The target was a rhodanese domain-containing protein from a ray-finned fish (Actinopterygii), and the sequence used may be just one domain of it.

Target sequence: CAKSDKDNISYEDLQVLLKENQNLVLVDVRSKGEVDNGHIPGSINIPLDTVESAFKLPPEDFKSKYGKTKPEKDSQDLVFHCQMGRRGETATKQARQLGYSKARNYAGGYMEWSKKQNK

The binder was a nanobody, numbered here sequentially along its chain rather than by an antibody scheme.

Starting sequence: QVQLQESGGGLVQAGGSLRLSCAASGQTDSIDSMGWFRQAPGKEREFVALILRFSSFTYYADSVQGRFTISRDNAETTVYLQMNSLKPEDTAVYYCAAYVDDRDFDPNKADYWGQGTQVTVSS

Here is the predicted structure of the unmutated complex.
Amino acid sequence: CAKSDKDNISYEDLQVLLKENQNLVLVDVRSKGEVDNGHIPGSINIPLDTVESAFKLPPEDFKSKYGKTKPEKDSQDLVFHCQMGRRGETATKQARQLGYSKARNYAGGYMEWSKKQNK
Amino acid sequence: QVQLQESGGGLVQAGGSLRLSCAASGQTDSIDSMGWFRQAPGKEREFVALILRFSSFTYYADSVQGRFTISRDNAETTVYLQMNSLKPEDTAVYYCAAYVDDRDFDPNKADYWGQGTQVTVSS
């Protein structure tokens, strides 16, 4: 699978999910400091080094900690992102290794989001 | 370590086109984005264009939007700047830059720079 679009989601498709999909779990894997300086509205922050631990939590604990229902393993509504794509790709691969086989990466990240929102 | 080498500069008349290339070598797997900057005589170096490694997102300075196109080859080790509809004010030394940290974009914080290639646009 050399094509990145199977594991990626575009800016346009993410915008649609943010507006219309109440089940979306959008995970910003940047540091807390980066998120405090600006983030995609509706995202939850799970820094990269804690993603594995977070997705091993029981559903009640996940919801309590992050404010979102923990996605099912077959969910199509789990999306990771970072600033420029590298950390989001790593997190997506980690989630897939944990059984979240449909997790996707918003590879344009906050870089693309912020530039397109300020236009 | 990453080394960046620009090529493709030269003299061209206004309205013409040039294509710049930037070849990256060394530890290129560490690169998160590449871009182009330029510096005209007596001015500060300014951002021109950026391309991300992990997506097709590109970003341009307002002064070149619609005239310049940044792209990369399939191996993602060479980045190009296609410059169309060139104007005398595009005259500058053009620098390739690489960013190896997944962090906020800042022109002054590029991790690697090329030596520069001169572009001269005559009226």

The site on the target centred on a loop running from Cys82 to Gly85 and the helical residues just after it, Arg86, Arg87 and Glu89. It extended over Ala107 and Gly108 to a helix carrying Met111, Glu112, Lys115 and Lys116. At the start, the nanobody's CDR1 met Arg86, CDR2 stretched from Met84 to Lys116, and CDR3 reached the loop, Arg87 and Met111.

The structures were models, so every effect on binding was a prediction, not a measurement. Each round modified the best nanobody so far, which we will call the working design.

## Round 1: Tyr59 and Asp102

We begin with glutamine in place of Tyr59 in CDR2 and leucine in place of Asp102 in CDR3, which made a far poorer predicted binder. Gln59 still rested against the target's Lys115, as the tyrosine had. Asp102, however, had formed a salt bridge with the target's Arg87 and hydrogen bonds to the backbone of Gln83, Met84, Arg86 and Arg87. Leucine kept only a contact with Met84. A hydrocarbon side chain cannot accept hydrogen bonds, so this was the likelier source of the loss, though the replacements were not tested separately.

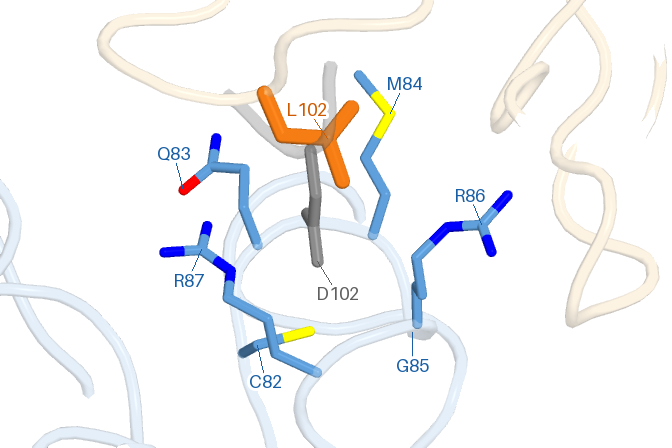
Leucine in place of Asp102 beside the target's Cys82 to Arg87, with the old side chain gray, the new one orange and target residues blue. Throughout, dashed lines are the polar contacts of just the one model drawn; the text goes by what most predictions agree on, which may be fewer bonds.

## Round 2: Phe54

Alanine in place of Phe54, in CDR2, was computed to be unfavorable. The ring had lain across the target's Gly85, Arg86 and Glu89, whereas alanine reached only Gly85. The binder's Asp32 picked up a contact with the target's Met84, but that did not make up the difference. The ring probably mattered because it covered the nonpolar stems of those long, charged side chains.

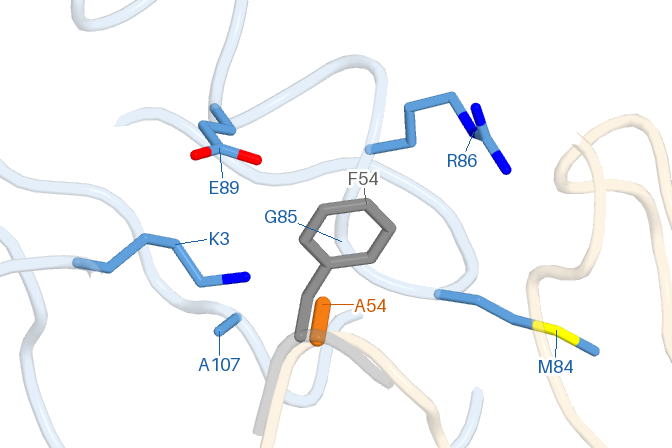
Alanine in place of Phe54, with the target's Gly85, Arg86 and Glu89.

## Round 3: Ser55 and Arg103

With lysine in place of Ser55 in CDR2 and serine in place of Arg103 in CDR3, predicted affinity was much lower. Ser55 had sat against the target's Ala107, while Arg103 had only grazed Glu34, Gln83, Met84 and Arg87. The variant could not be placed reliably on the target, so its new contacts were unknown. A long, charged lysine may have been hard to fit where serine had been.

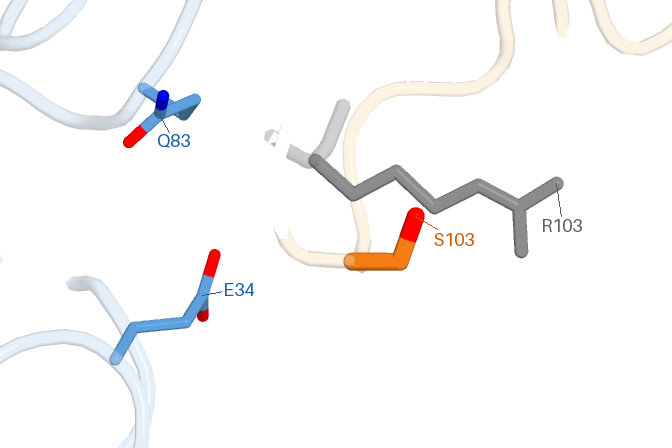
Serine in place of Arg103, near the target's Glu34 and Gln83.

## Round 4: Ser30 and Ser55

Aspartate in place of Ser30 in CDR1, together with tyrosine in place of Ser55, scored far below the working design. Ser30 had made a backbone hydrogen bond to the target's Arg86, something most side chains would allow. Crowding by the tyrosine near the target's Ala107 was therefore a plausible cause, but no trustworthy arrangement emerged to confirm it.

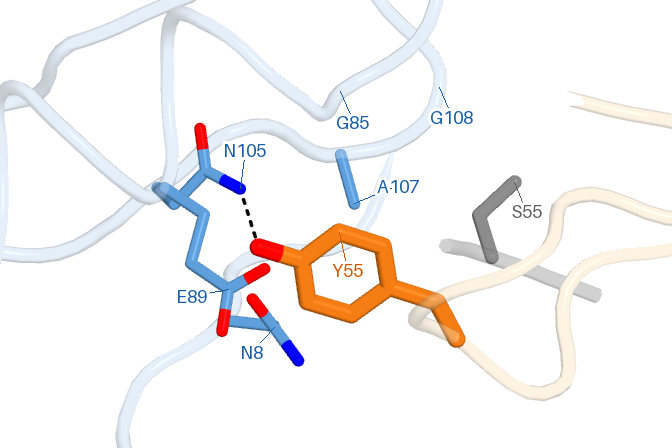
Tyrosine in place of Ser55, among the target's Asn8, Glu89, Ala107 and Gly108.

## Round 5: Phe54 and Tyr59

Next came tyrosine in place of Phe54 and arginine in place of Tyr59, a large predicted loss. The modelled binding position became uncertain. The first replacement added a hydroxyl to the ring that had covered the target's Gly85, Arg86 and Glu89, and the second put a positive charge on a residue that had touched Lys115. Either a poorly accommodated hydroxyl or charge repulsion could have been responsible.

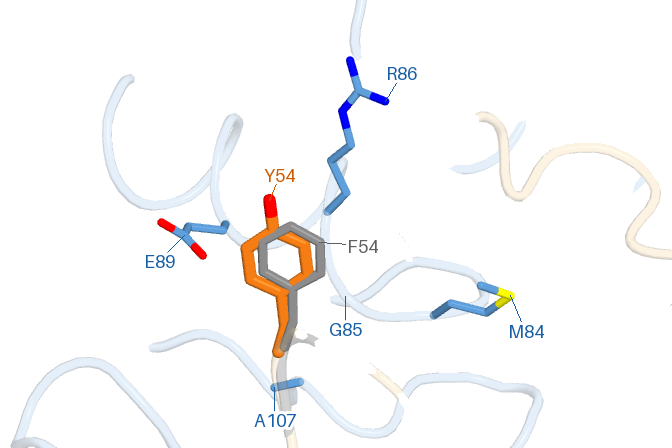
Tyrosine in place of Phe54, alongside the target's Gly85, Arg86 and Glu89.

## Round 6: Asp29 and Phe57

Asparagine in place of Asp29 in CDR1 and threonine in place of Phe57 in CDR2 were computed to be strongly unfavorable, and left no dependable model of the complex. Asp29 had bonded to the target's Arg86 through the backbone. Phe57 had spanned Met111, Glu112, Lys115 and Lys116 on the target's helix. Threonine offers much less surface, which made it the more natural suspect. After these rounds, the starting nanobody was still the working design.

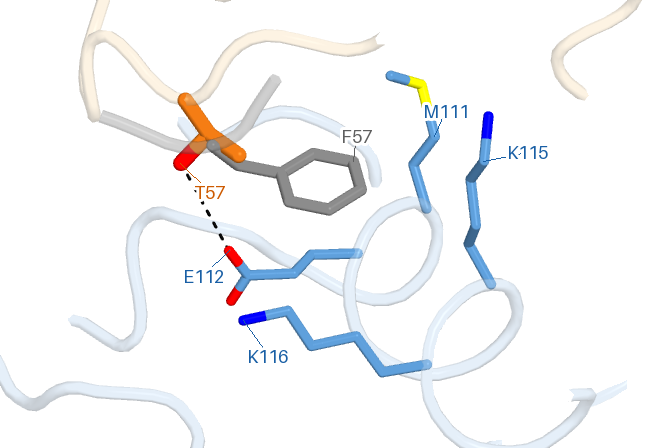
Threonine in place of Phe57, facing the target's Met111, Glu112, Lys115 and Lys116.

## Round 7: Asp102

Glutamate in place of Asp102 made a better predicted binder, and it was carried forward. The salt bridge to the target's Arg87 survived. The backbone hydrogen bonds shifted to Met84 and Gly85, and the longer side chain now touched Cys82 as well as Gln83, Met84 and Arg87. Next door, the binder's Arg103 settled against the target's Glu34. The extra methylene apparently let the same negative charge sit more comfortably in the loop.

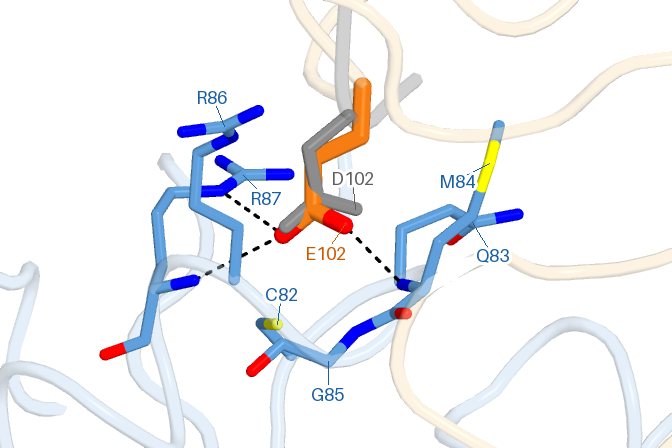
Glutamate in place of Asp102, against the target's Cys82 to Arg87.

## Round 8: Phe57 and Glu102

Tryptophan in place of Phe57, with proline in place of Glu102, gave much lower predicted affinity. Tryptophan still covered the target's Met111, Glu112 and Lys115, although it missed Lys116. Proline gave up the salt bridge and the hydrogen bonds, touching only Met84. This echoed the leucine of round 1 and suggested that the loop needed an acidic partner, but the tryptophan's share of the loss remained unknown.

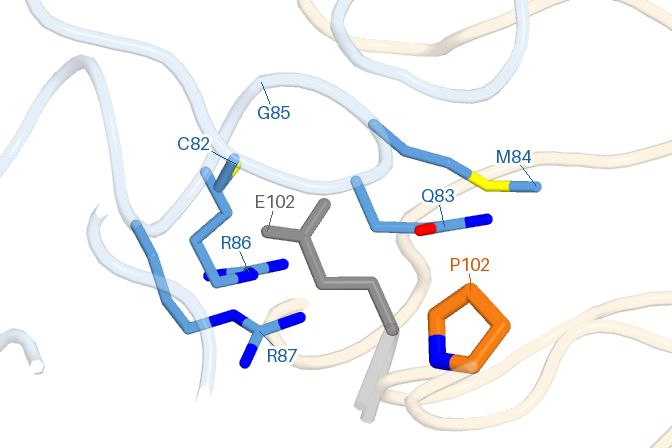
Proline in place of Glu102, next to the target's Cys82 to Arg87.

## Round 9: Ser55 and Phe57

Asparagine in place of Ser55 and glycine in place of Phe57 scored far below the working design, with no convincing placement on the target. Glycine removed the whole side chain that had lain along the target's helix, while asparagine added bulk beside Ala107. Both could have disturbed the way CDR2 sat.

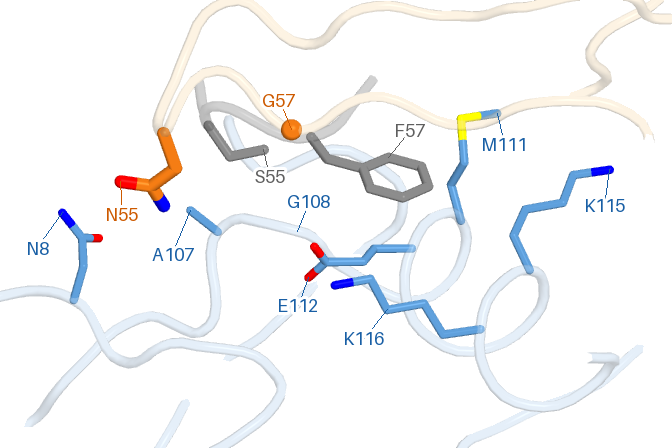
Asparagine in place of Ser55 and glycine in place of Phe57, with the target's Ala107, Met111, Glu112, Lys115 and Lys116.

## Round 10: Arg53 and Arg103

Serine in place of both Arg53 in CDR2 and Arg103 in CDR3 brought a predicted gain, and the pair joined the working design. Arg53 had been close to the target's Arg86. Arg103 had leaned on Glu34 and Arg87, bringing its own positive charge near the latter. Ser53 made no lasting contact, and Ser103 only brushed Glu34 and Arg87. Relief of repulsion was the likely explanation, though neither serine could be credited alone. Ser103 had also appeared in round 3, so suspicion for that loss fell more heavily on the binder's Lys55.

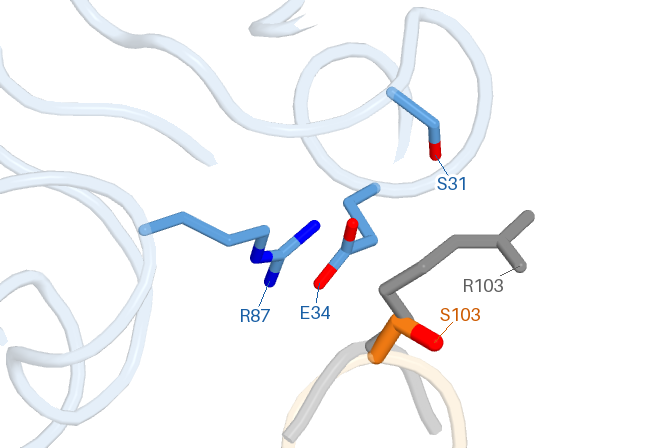
Serine in place of Arg103, with the target's Ser31, Glu34 and Arg87.

## Round 11: Asp104 and Pro107

With asparagine in place of Asp104 and leucine in place of Pro107, both in CDR3, predicted affinity was higher, and both were kept. Neither position touched the target consistently, before or after. The binder's Ser33 gained a contact with the target's Met84, perhaps through a shift in the loops, but the contacts did not really explain the result.

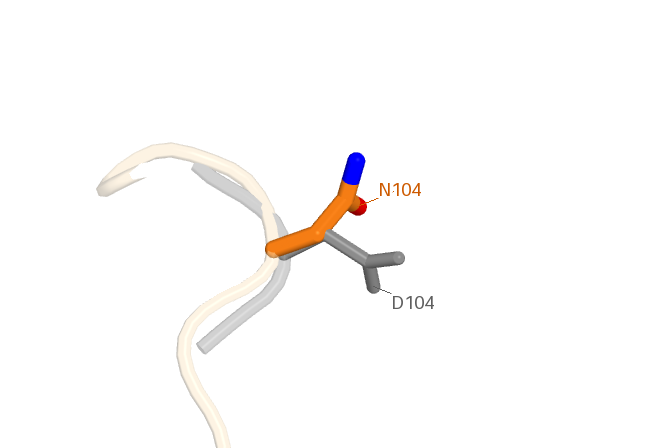
Asparagine in place of Asp104, with no target residue near enough to draw.

## Round 12: Asp32 and Ser55

Glutamate in place of Asp32 in CDR1, combined with glutamine in place of Ser55, made a far poorer predicted binder whose position could not be pinned down. Asp32 had formed a salt bridge with the target's Arg86. Glutamate kept the charge but changed its reach, and glutamine again enlarged the side chain beside the target's Ala107. Either might have spoiled a close fit.

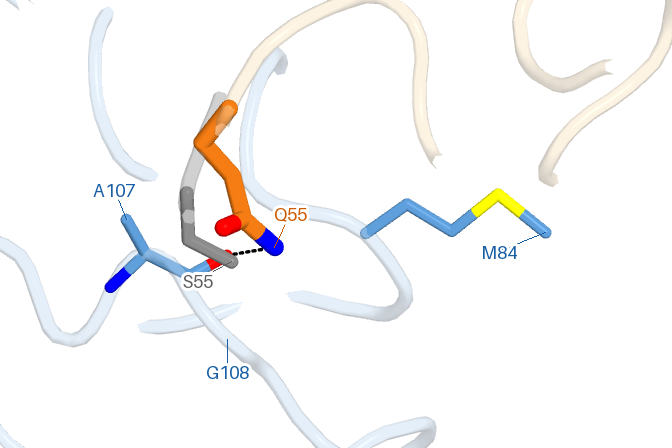
Glutamine in place of Ser55, near the target's Met84, Ala107 and Gly108.

## Round 13: Asp32 and Phe57

Glycine in place of Asp32 and methionine in place of Phe57 produced a large predicted loss. Once more, the modelled complex was too uncertain to read. Glycine could not form the salt bridge to the target's Arg86, and flexible methionine may have been a poor substitute for a flat ring on the helix around Met111.

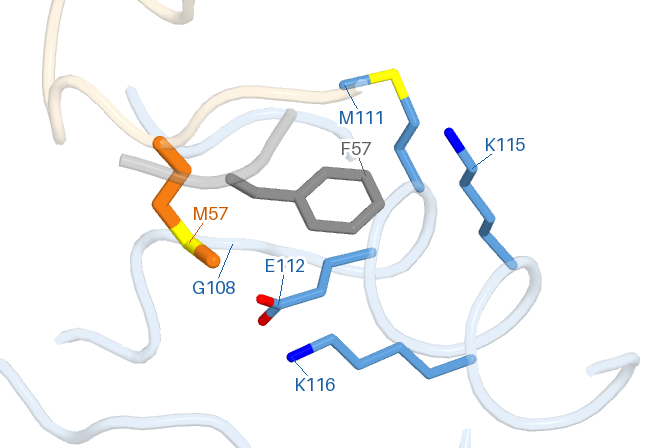
Methionine in place of Phe57, by the target's Met111, Glu112, Lys115 and Lys116.

## Round 14: Asp29 and Tyr59

Serine in place of Asp29 and tryptophan in place of Tyr59 left predicted affinity about the same, and neither was adopted. Ser29 preserved the backbone hydrogen bond to the target's Arg86, as one might expect of a bond that needs no side chain. Trp59 kept the contact with the target's Lys115 and added Met111, while the binder's Ser33 lost touch with Met84. These small changes may have cancelled out.

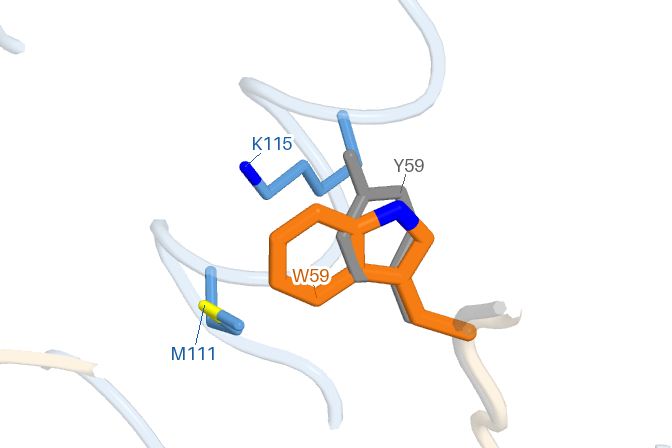
Tryptophan in place of Tyr59, with the target's Met111 and Lys115.

## Round 15: Leu52 and Tyr59

Alanine in place of Leu52 in CDR2, with tryptophan in place of Tyr59, scored below the working design. Leucine had nestled against the target's Met84 and Gly108, and alanine held neither. Trp59 touched only Lys115, and the binder's Phe57 lost the target's Lys116. Since the tryptophan had been tolerated in the previous pairing, the lost hydrophobic packing at position 52 was the more probable cause.

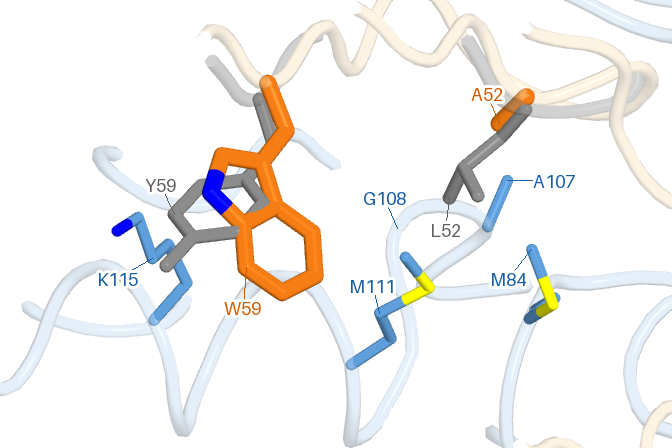
Alanine in place of Leu52 and tryptophan in place of Tyr59, with the target's Met84, Gly108, Met111 and Lys115.

## The final design

The best design overall came from round 11. It carried Ser53, Glu102, Ser103, Asn104 and Leu107, had a confidently modelled interface, and was a far better predicted binder than the starting nanobody.

Final sequence: QVQLQESGGGLVQAGGSLRLSCAASGQTDSIDSMGWFRQAPGKEREFVALILSFSSFTYYADSVQGRFTISRDNAETTVYLQMNSLKPEDTAVYYCAAYVDESNFDLNKADYWGQGTQVTVSS

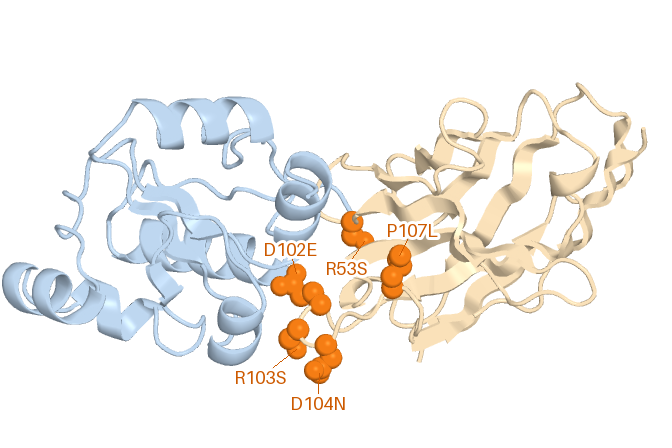
The whole final complex, with the target pale blue, the binder pale orange and the side chains that differ from the start as orange spheres.

## What the target wanted

The predictions favored an acidic side chain at binder position 102, glutamate over aspartate, bonding to the target's loop backbone and pairing with Arg87. The target's Arg86 was held by the binder's Asp32 and by backbone hydrogen bonds from positions 29 to 31. Small, neutral residues at binder positions 53 and 103, near those arginines, were preferred to arginine when changed together.

The models also favored substantial hydrophobic side chains on the binder: Leu52 against the target's Met84 and Gly108, Phe54 over Gly85, Arg86 and Glu89, and Phe57 along the Met111 helix. The binder's Phe105, never varied, touched both target methionines, and either tyrosine or tryptophan seemed acceptable at position 59, beside the target's Lys115.

The predictions argued against trimming Leu52 or Phe54, and against a nonpolar residue at 102. Every variant that enlarged Ser55 or replaced Asp32 or Phe57 also scored far below its working design. Apart from alanine at 54, however, each of these replacements came with another, so those cautions remained inferences.